The target is protein YqjC from Janthinobacterium.

Target sequence: MNLLSKTALTLLLAAACVGASAADTRLAGCAAKRESIRSELQQAQEQGLSDKVAGLTRALDEVNAHCRDNALVERHNKKVLKAQAKVNQTERSLRLAQEANKEPKKIAKLEGKLEKARAELAALQAQQP

Starting nanobody binder, numbered sequentially along the chain: QVQLQESGGGLVQPGGSLRLSCAASGFTISDASMSWVRQAPGEGREWVSFISASRGLKYYADSVKGRFTIARDNVKNTLYLLMDSLKSDDTAVYYCAKVDSSGFEVLKFYWGQGTQVTVSS

Structure prediction before any mutation:
């Protein structure tokens, strides 16, 4: 179920918010544009909207050919992806430890690592390079 | 509907203190991770502080560590940022944000409108 979303007009992240405001995104710049277009393209393909598919394909080609990020945006996007990978790795480690019935102290330590990894990801997503 | 309203900003001299407030409605503040973020004129946004849902674990950017404290009052459903030893570099619009971390990797942010802090002689 889609939540109503809000956009903070000056934020690094585009987010769909409650009341048609913000949409969240992990990435900035050209990568965020590509992801948005690819998502709309997939929807248009699933709905058989051939004119929309053609338009979105052209828009994606335009972004691939002409959108350029400066070095700060590229560095930021790499940090976000690395932080996301750390969250994924830690979630997997915690799940495996729980399934193996590891000691409660071990489980609590992994939960703390996951919480810290999520805080670091949130910090990066809140920044605008 | 999630709503966040910041207040408590103002003009203060270097070395001074301020307490920012963020009144939350549409959700219970202890159920959410919350953040403070700031933006100086002509600059990108800078993350300042984060407090985790339920457990209330607190995190700070290196630039404010030791000077700022994030806190929440669950009775008033309000987030605070206590700012001490303010410097001119702390001049910015300060935003509070709700950070929605569902079971997926994507974090969703809900932002307030901001409050101005100016540190100037």
């Amino acid at each position: 179920m889609n939540l109503l979303s809000k956009t903070a007009l000056t934020l690094l992240l585009a987010a769909a918010c409650v009341g048609a405001s913000a949409a969240d995104t992990r990435l900035a710049g050209c990568a965020a544009k590509r992801e948005s277009i690819r998502s709309e393209l997939q929807q248009a393909q699933e709905q058989g909207l051939s004119d929309k598919v053609a338009g979105l394909t052209r828009a994606l080609d335009e972004v691939n050919a002409h959108c350029r990020d400066n070095a700060l945006v590229e560095r930021h996007n790499k940090k976000v992806l690395k932080a996301q990978a750390k969250v994924n790795q830690t979630e997997r480690s915690l799940r495996l430890a729980q399934e193996a019935n590891k000691e409660p102290k071990k489980i609590a330590k992994l939960e703390g690592k996951l919480e810290k990894a999520r805080a670091e990801l949130a910090a990066l997503q809140a920044q605008q390079p | 509907q999630v709503q966040l309203q910041e207040s408590g900003g103002g003009l203060v001299q270097p070395g001074g203190s301020l307490r920012l407030s963020c009144a939350a409605s549409g959700f219970t503040i202890s159920d959410a991770s919350m953040s403070w973020v700031r933006q100086a004129p002509g600059e990108g946004r800078e993350w300042v502080s984060f407090i985790s849902a339920s457990r209330g674990l607190k995190y700070y950017a290196d630039s404010v560590k030791g000077r700022f404290t994030i806190a929440r009052d669950n009775v008033k459903n309000t987030l605070y940022l206590l700012m001490d030893s303010l410097k001119s570099d702390d001049t910015a619009v300060y935003y509070c944000a709700k950070v929605d971390s569902s079971g997926f990797e994507v974090l969703k942010f809900y932002w307030g409108q901001g409050t101005q802090v100016t540190v100037s002689s």

Every structure and binding outcome here is computed, not measured in an experiment.

## Variant 1

What does F104Q+E105S, in the binder's CDR3, do to the starting design?

Result: The modelled interface improves, and this variant becomes the parent sequence. Binder position 104 has no stable contact before or after. E105 rests against target Q84 and N88, whereas S105 only grazes target Q84, L121 and Q125 in a shifted pose. Shedding an unused aromatic ring or an acidic group may help, but neither swap is tested alone.

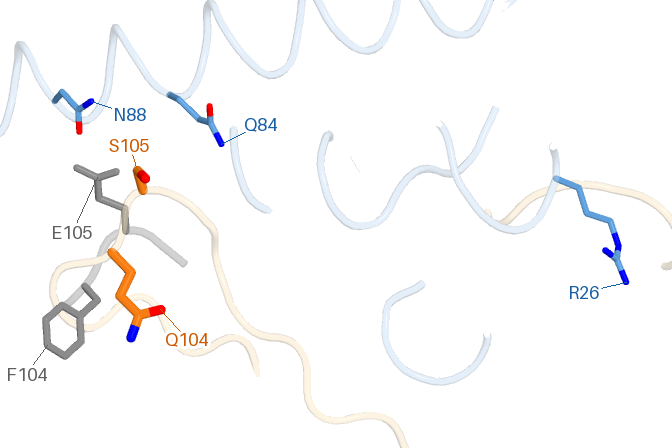
F104Q+E105S with target R26, Q84 and N88, showing old side chains in gray, new ones in orange and target residues in blue. Here and below, any dashes link polar atoms that lie close in one sampled model; the text follows the consensus of the predictions, so the two can differ.

## Variant 2

How does L57Y+Y59D, in CDR2, compare with the parent sequence?

Result: It is predicted to bind far more weakly and is set aside. In the parent sequence, binder L57 lies against target E115, and binder Y59 against target K116 and A119. The variant has no reliable placement. Replacing a broad ring with a short, charged side chain beside an alanine could be costly, though L57Y may also contribute.

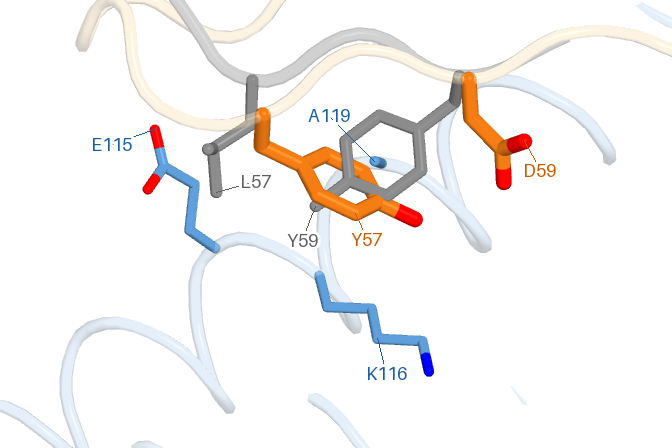
L57Y+Y59D laid onto the parent pose, with target E115, K116 and A119.

## Variant 3

What happens with Y59D+F109H, which changes both CDR2 and CDR3?

Result: The modelled interface deteriorates sharply, so the parent sequence stays. Binder Y59 normally covers target K116 and A119, while binder F109 covers target A122, Q125 and A126. No dependable pose remains after the swaps. Both put more polar groups at an alanine-rich helix face, which probably suits them poorly, but their effects cannot be separated.

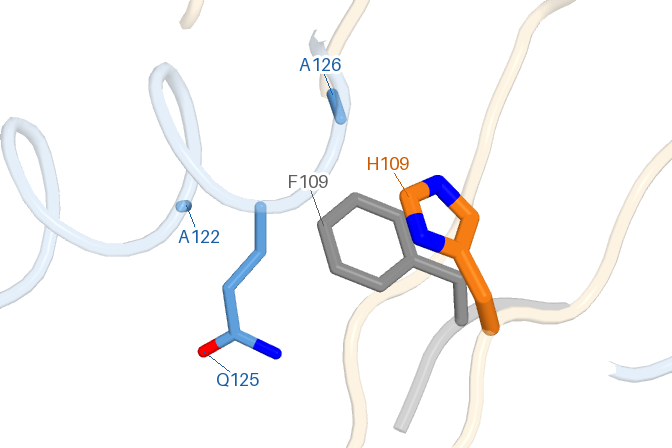
F109H laid onto the parent pose, with target A122, Q125 and A126.

## Variant 4

How does the single CDR3 swap F109L fare?

Result: This variant is expected to be a much weaker binder and is dropped. The phenylalanine sits on target A122, Q125 and A126, but with leucine the binder cannot be placed with confidence. Leucine is also hydrophobic, so the size and flat shape of the ring seem to matter.

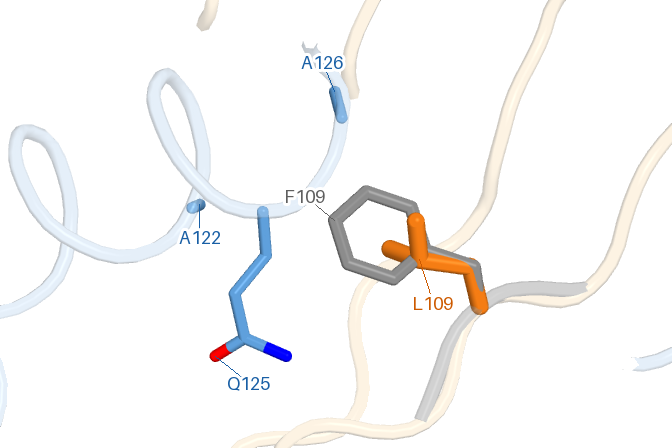
F109L overlaid on the parent pose, beside target A122, Q125 and A126.

## Variant 5

What follows from L107F+F109T, both in CDR3?

Result: Predicted binding is far weaker, and neither swap is kept. Binder L107 nestles against target L121, A122 and Q125, with a backbone hydrogen bond to Q125, and binder F109 continues the patch to target A126. The variant's pose is uncertain. A ring at 107 apparently cannot stand in for the one removed at 109, and it may carry a cost of its own.

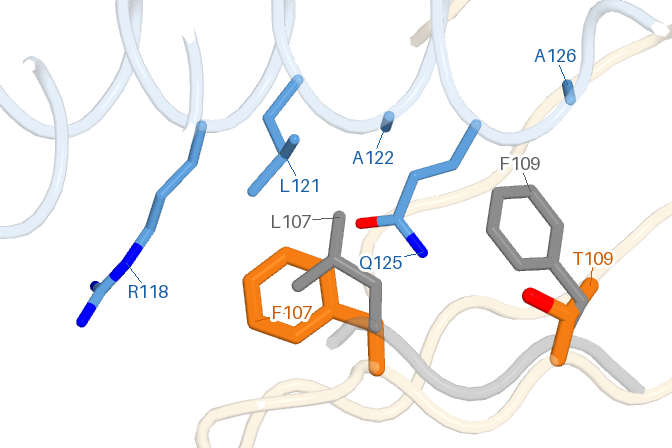
L107F+F109T laid onto the parent pose, with target R118, L121, A122, Q125 and A126.

## Variant 6

What is the effect of R55K in CDR2?

Result: The modelled interface is about as good as before, and the parent sequence is retained. Binder R55 leans on target E115 and forms a salt bridge with it, while K55 only brushes that residue. This salt bridge may contribute little, or lysine's positive charge may preserve enough of the attraction.

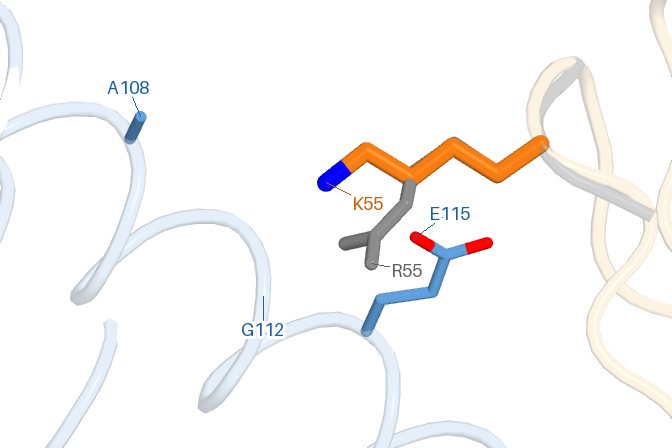
R55K with target A108, G112 and E115, the parent binder laid onto the new pose.

## Variant 7

How does the design respond to V99M in CDR3?

Result: It is predicted to bind more weakly, so V99 stays. Valine hardly reaches target A122, whereas methionine presses against it and the pose moves. The longer side chain may nudge the binder out of a better fit, which shows why added contact need not be a gain.

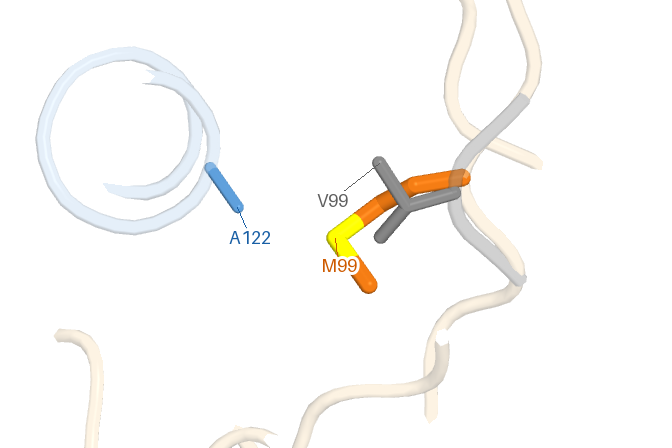
V99M with target A122, the parent binder laid onto the new pose.

## Variant 8

What does S52R do in CDR2?

Result: A much weaker binder is expected, and the swap is discarded. Binder S52 sits against target E115 and hydrogen-bonds to it, while the arginine variant has no trustworthy pose. Although arginine complements glutamate in charge, it is probably too large for the space that serine occupies.

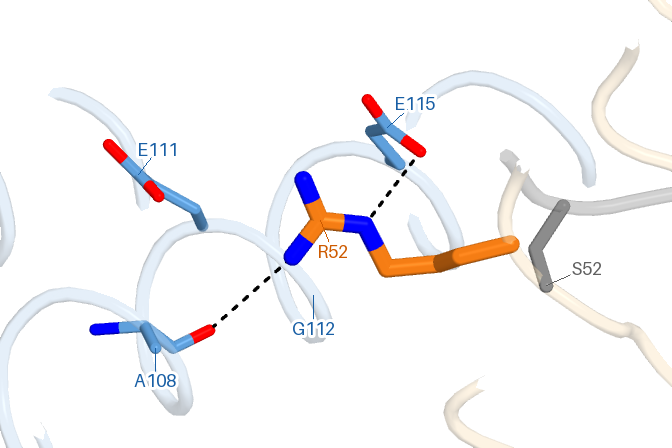
S52R with target A108, E111, G112 and E115.

## Variant 9

How do the CDR2 swaps S52R+R55K behave together?

Result: The modelled interface deteriorates greatly, and the parent sequence stands. Binder S52 and R55 both engage target E115 in the parent, but the variant cannot be positioned reliably. Since R55K alone changes little and S52R alone is very damaging, arginine at 52 is the likely cause.

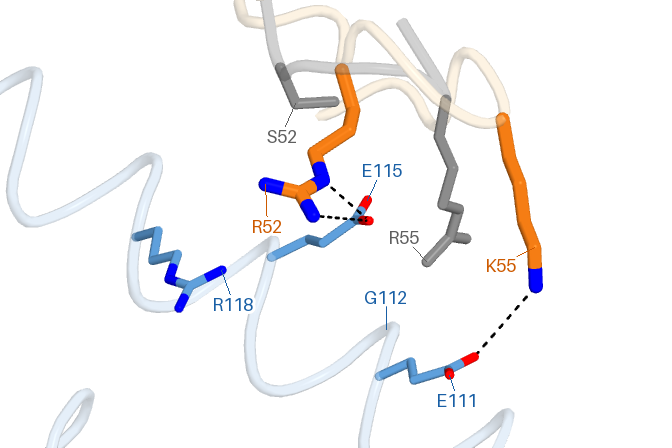
S52R+R55K with target E111, G112, E115 and R118.

## Variant 10

What comes of V106I in CDR3?

Result: Predicted binding is essentially unchanged, and the swap is not carried forward. Valine skims target Q84 and Q125. Isoleucine also reaches target R26, but its contacts all remain faint, suggesting that its extra carbon does not bring it close enough for useful packing.

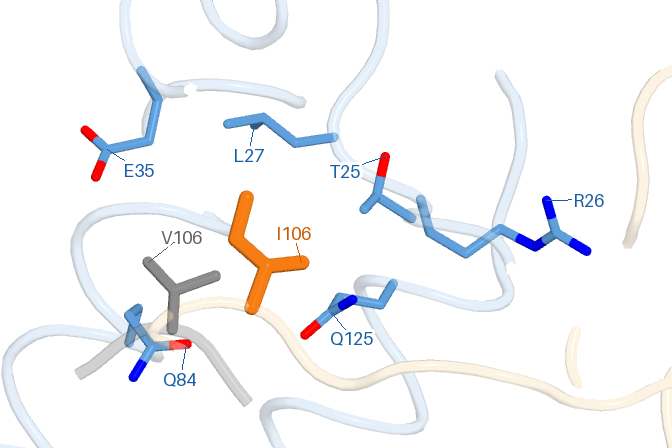
V106I with target T25, R26, L27, E35, Q84 and Q125.

## Variant 11

How does F50V+S105M, spanning CDR2 and CDR3, compare?

Result: The variant is expected to be a weaker binder and is set aside. Binder F50 covers target A119 and A122, whereas V50 holds only A119. At binder position 105, light contact with target Q84, L121 and Q125 gives way to light contact with target R26.

As the pose adjusts, binder V99 settles on target A122 and binder V106 on target T25. Losing the ring over the alanines is a plausible cost, but neither swap is isolated.

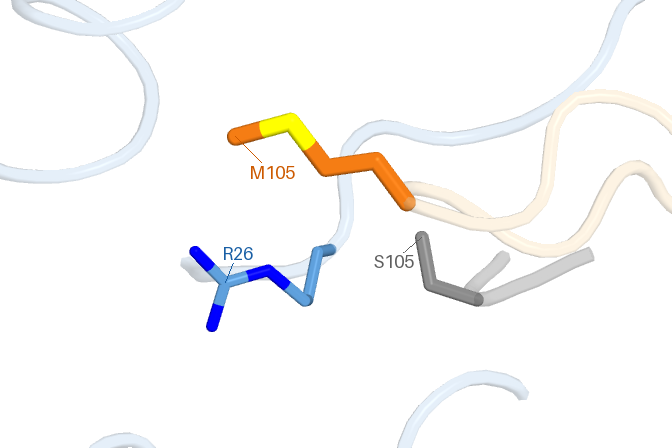
S105M with target R26.

## Variant 12

What happens when CDR2 carries S52F?

Result: The modelled interface deteriorates, so S52 stays. Phenylalanine spreads over target E115, R118 and A119 but cannot make serine's hydrogen bond to E115. The binder shifts, and its R55 no longer rests against target E115. Together with S52R, this suggests that the position suits a small hydrogen-bonding side chain.

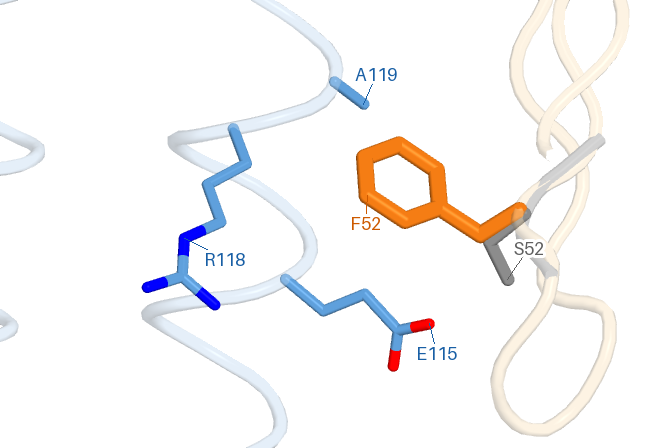
S52F with target E115, R118 and A119, the parent binder laid onto the new pose.

## Variant 13

What is the effect of Y59W in CDR2?

Result: The variant is predicted to bind more tightly and becomes the parent sequence. Tryptophan keeps tyrosine's contacts with target K116 and A119 and extends to target E115. Its larger ring system probably covers more of the helix, including the nonpolar stems of the charged side chains.

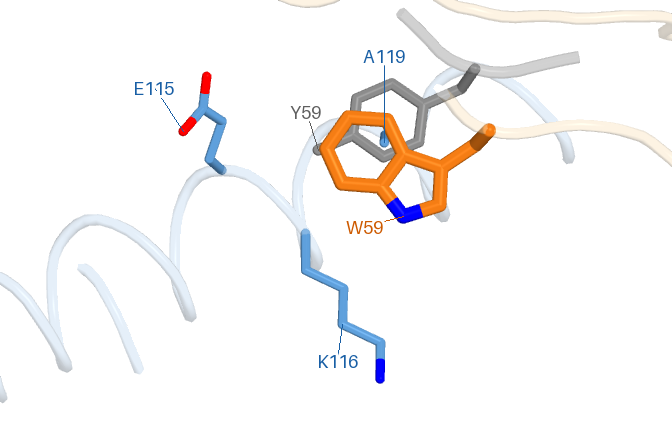
Y59W with target E115, K116 and A119.

## Variant 14

How does F109M in CDR3 fare?

Result: Weaker binding is predicted, and F109 is retained. Methionine holds on to target A126 but gives up phenylalanine's packing against target A122 and Q125. Binder R45, in the framework, also loses a hydrogen bond to target Q128. As with leucine, a nonaromatic hydrophobic side chain seems a poor substitute for the ring.

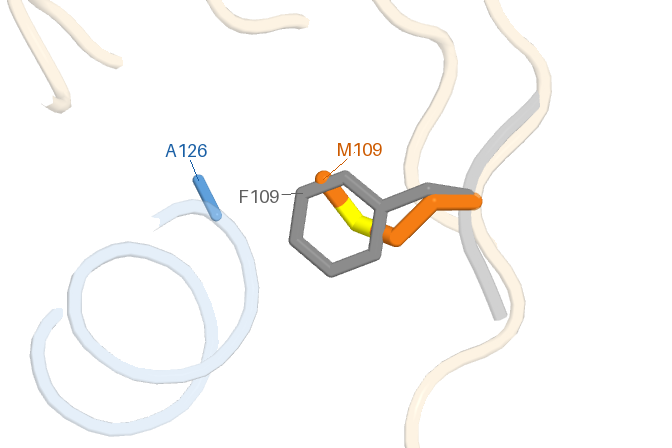
F109M with target A126, the parent binder laid onto the new pose.

## Variant 15

What does V106L do in CDR3?

Result: A stronger binder is expected, and the swap joins the parent sequence. Where valine only grazes target Q84 and Q125, leucine packs against both and against target R26. The hydrogen bond from binder R45 to target Q128 is exchanged for one involving the backbone. Isoleucine is the same size yet makes little difference in an earlier parent, so leucine's branching farther from the backbone may supply the useful reach.

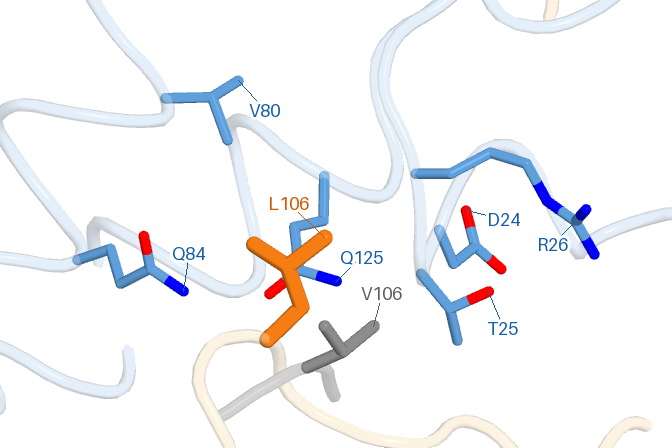
V106L with target D24, T25, R26, V80, Q84 and Q125.

## Variant 16

What follows from L106D at the same CDR3 position?

Result: The modelled interface deteriorates, so L106 remains. Aspartate loses leucine's contact with target R26 and scarcely meets target Q84 and Q125. The pose changes, and binder framework residue V37 comes away from target A126. Despite the nearby arginine, this site appears to reward nonpolar reach more than negative charge.

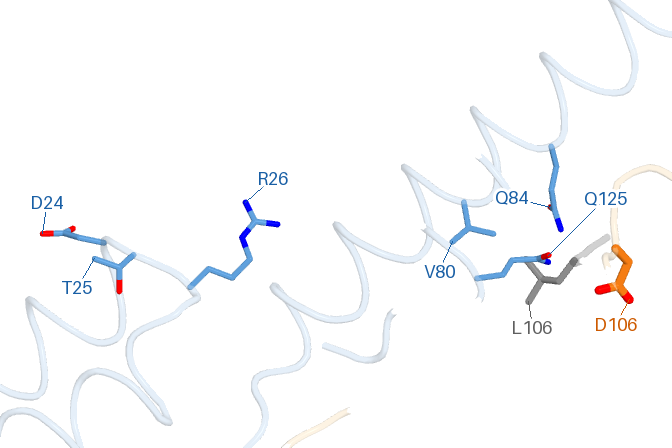
L106D with target D24, T25, R26, V80, Q84 and Q125.

## Variant 17

How does L107F in CDR3 behave on its own?

Result: It is predicted to bind more weakly and is not kept. Phenylalanine preserves leucine's contacts with target L121 and A122 and the backbone hydrogen bond to target Q125, but its packing moves from Q125 to target R118.

In the altered pose, binder L57 gains packing against target E115 while binder S52 loses it, and binder R45 loses a backbone hydrogen bond to target Q128. The bulkier ring may unsettle both ends of the interface.

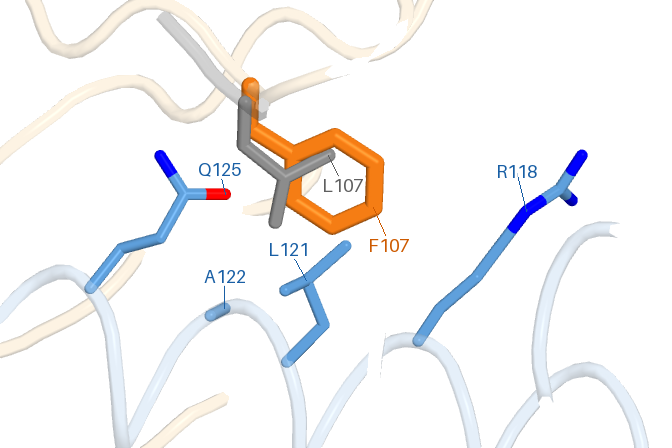
L107F with target R118, L121, A122 and Q125, the parent binder laid onto the new pose.

## The design and its target

The best design in the series carries Y59W+F104Q+E105S+V106L. It is predicted to bind far more tightly than the starting design, and its interface is modelled with confidence.

Its sequence: QVQLQESGGGLVQPGGSLRLSCAASGFTISDASMSWVRQAPGEGREWVSFISASRGLKWYADSVKGRFTIARDNVKNTLYLLMDSLKSDDTAVYYCAKVDSSGQSLLKFYWGQGTQVTVSS

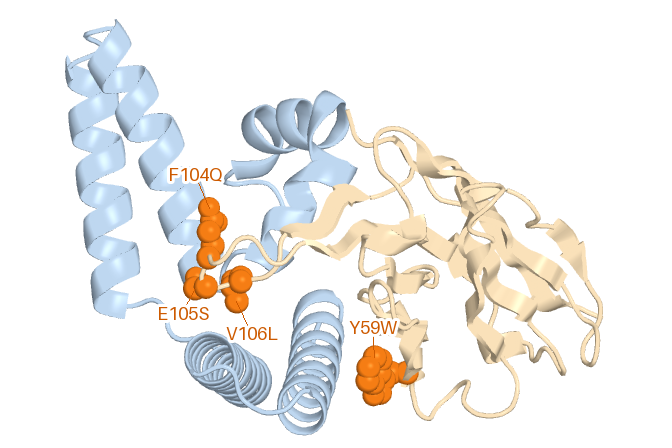
The whole final complex, with the target in pale blue, the binder in pale orange and side chains that differ from the start as orange spheres.

The predictions favor hydrophobic cover for the target helix face formed by A119, A122, A123 and A126, supplied by binder V37, W47, F50, W59, L107 and F109. Single swaps support phenylalanine over leucine or methionine at 109, leucine over phenylalanine at 107, and tryptophan over tyrosine at 59. Beside this core, leucine is the best side chain tried at binder position 106, where it reaches target R26, Q84 and Q125. Binder Q104 and S105 are supported only as a pair.

Polar contacts flank the core. Target E115 is best met by a small, hydrogen-bonding serine at binder position 52, while arginine and lysine serve about equally at 55. Binder S101 hydrogen-bonds to target R118, and binder R45 forms a salt bridge with target D24 and hydrogen bonds along target A126 to Q128, though no variant tests either position.

The predictions argue against adding bulk at binder positions 52, 99 or 107, removing the ring at 109, and placing aspartate at 106. Aspartate at 59 and valine at 50 are also suspect, although each appears only alongside another swap.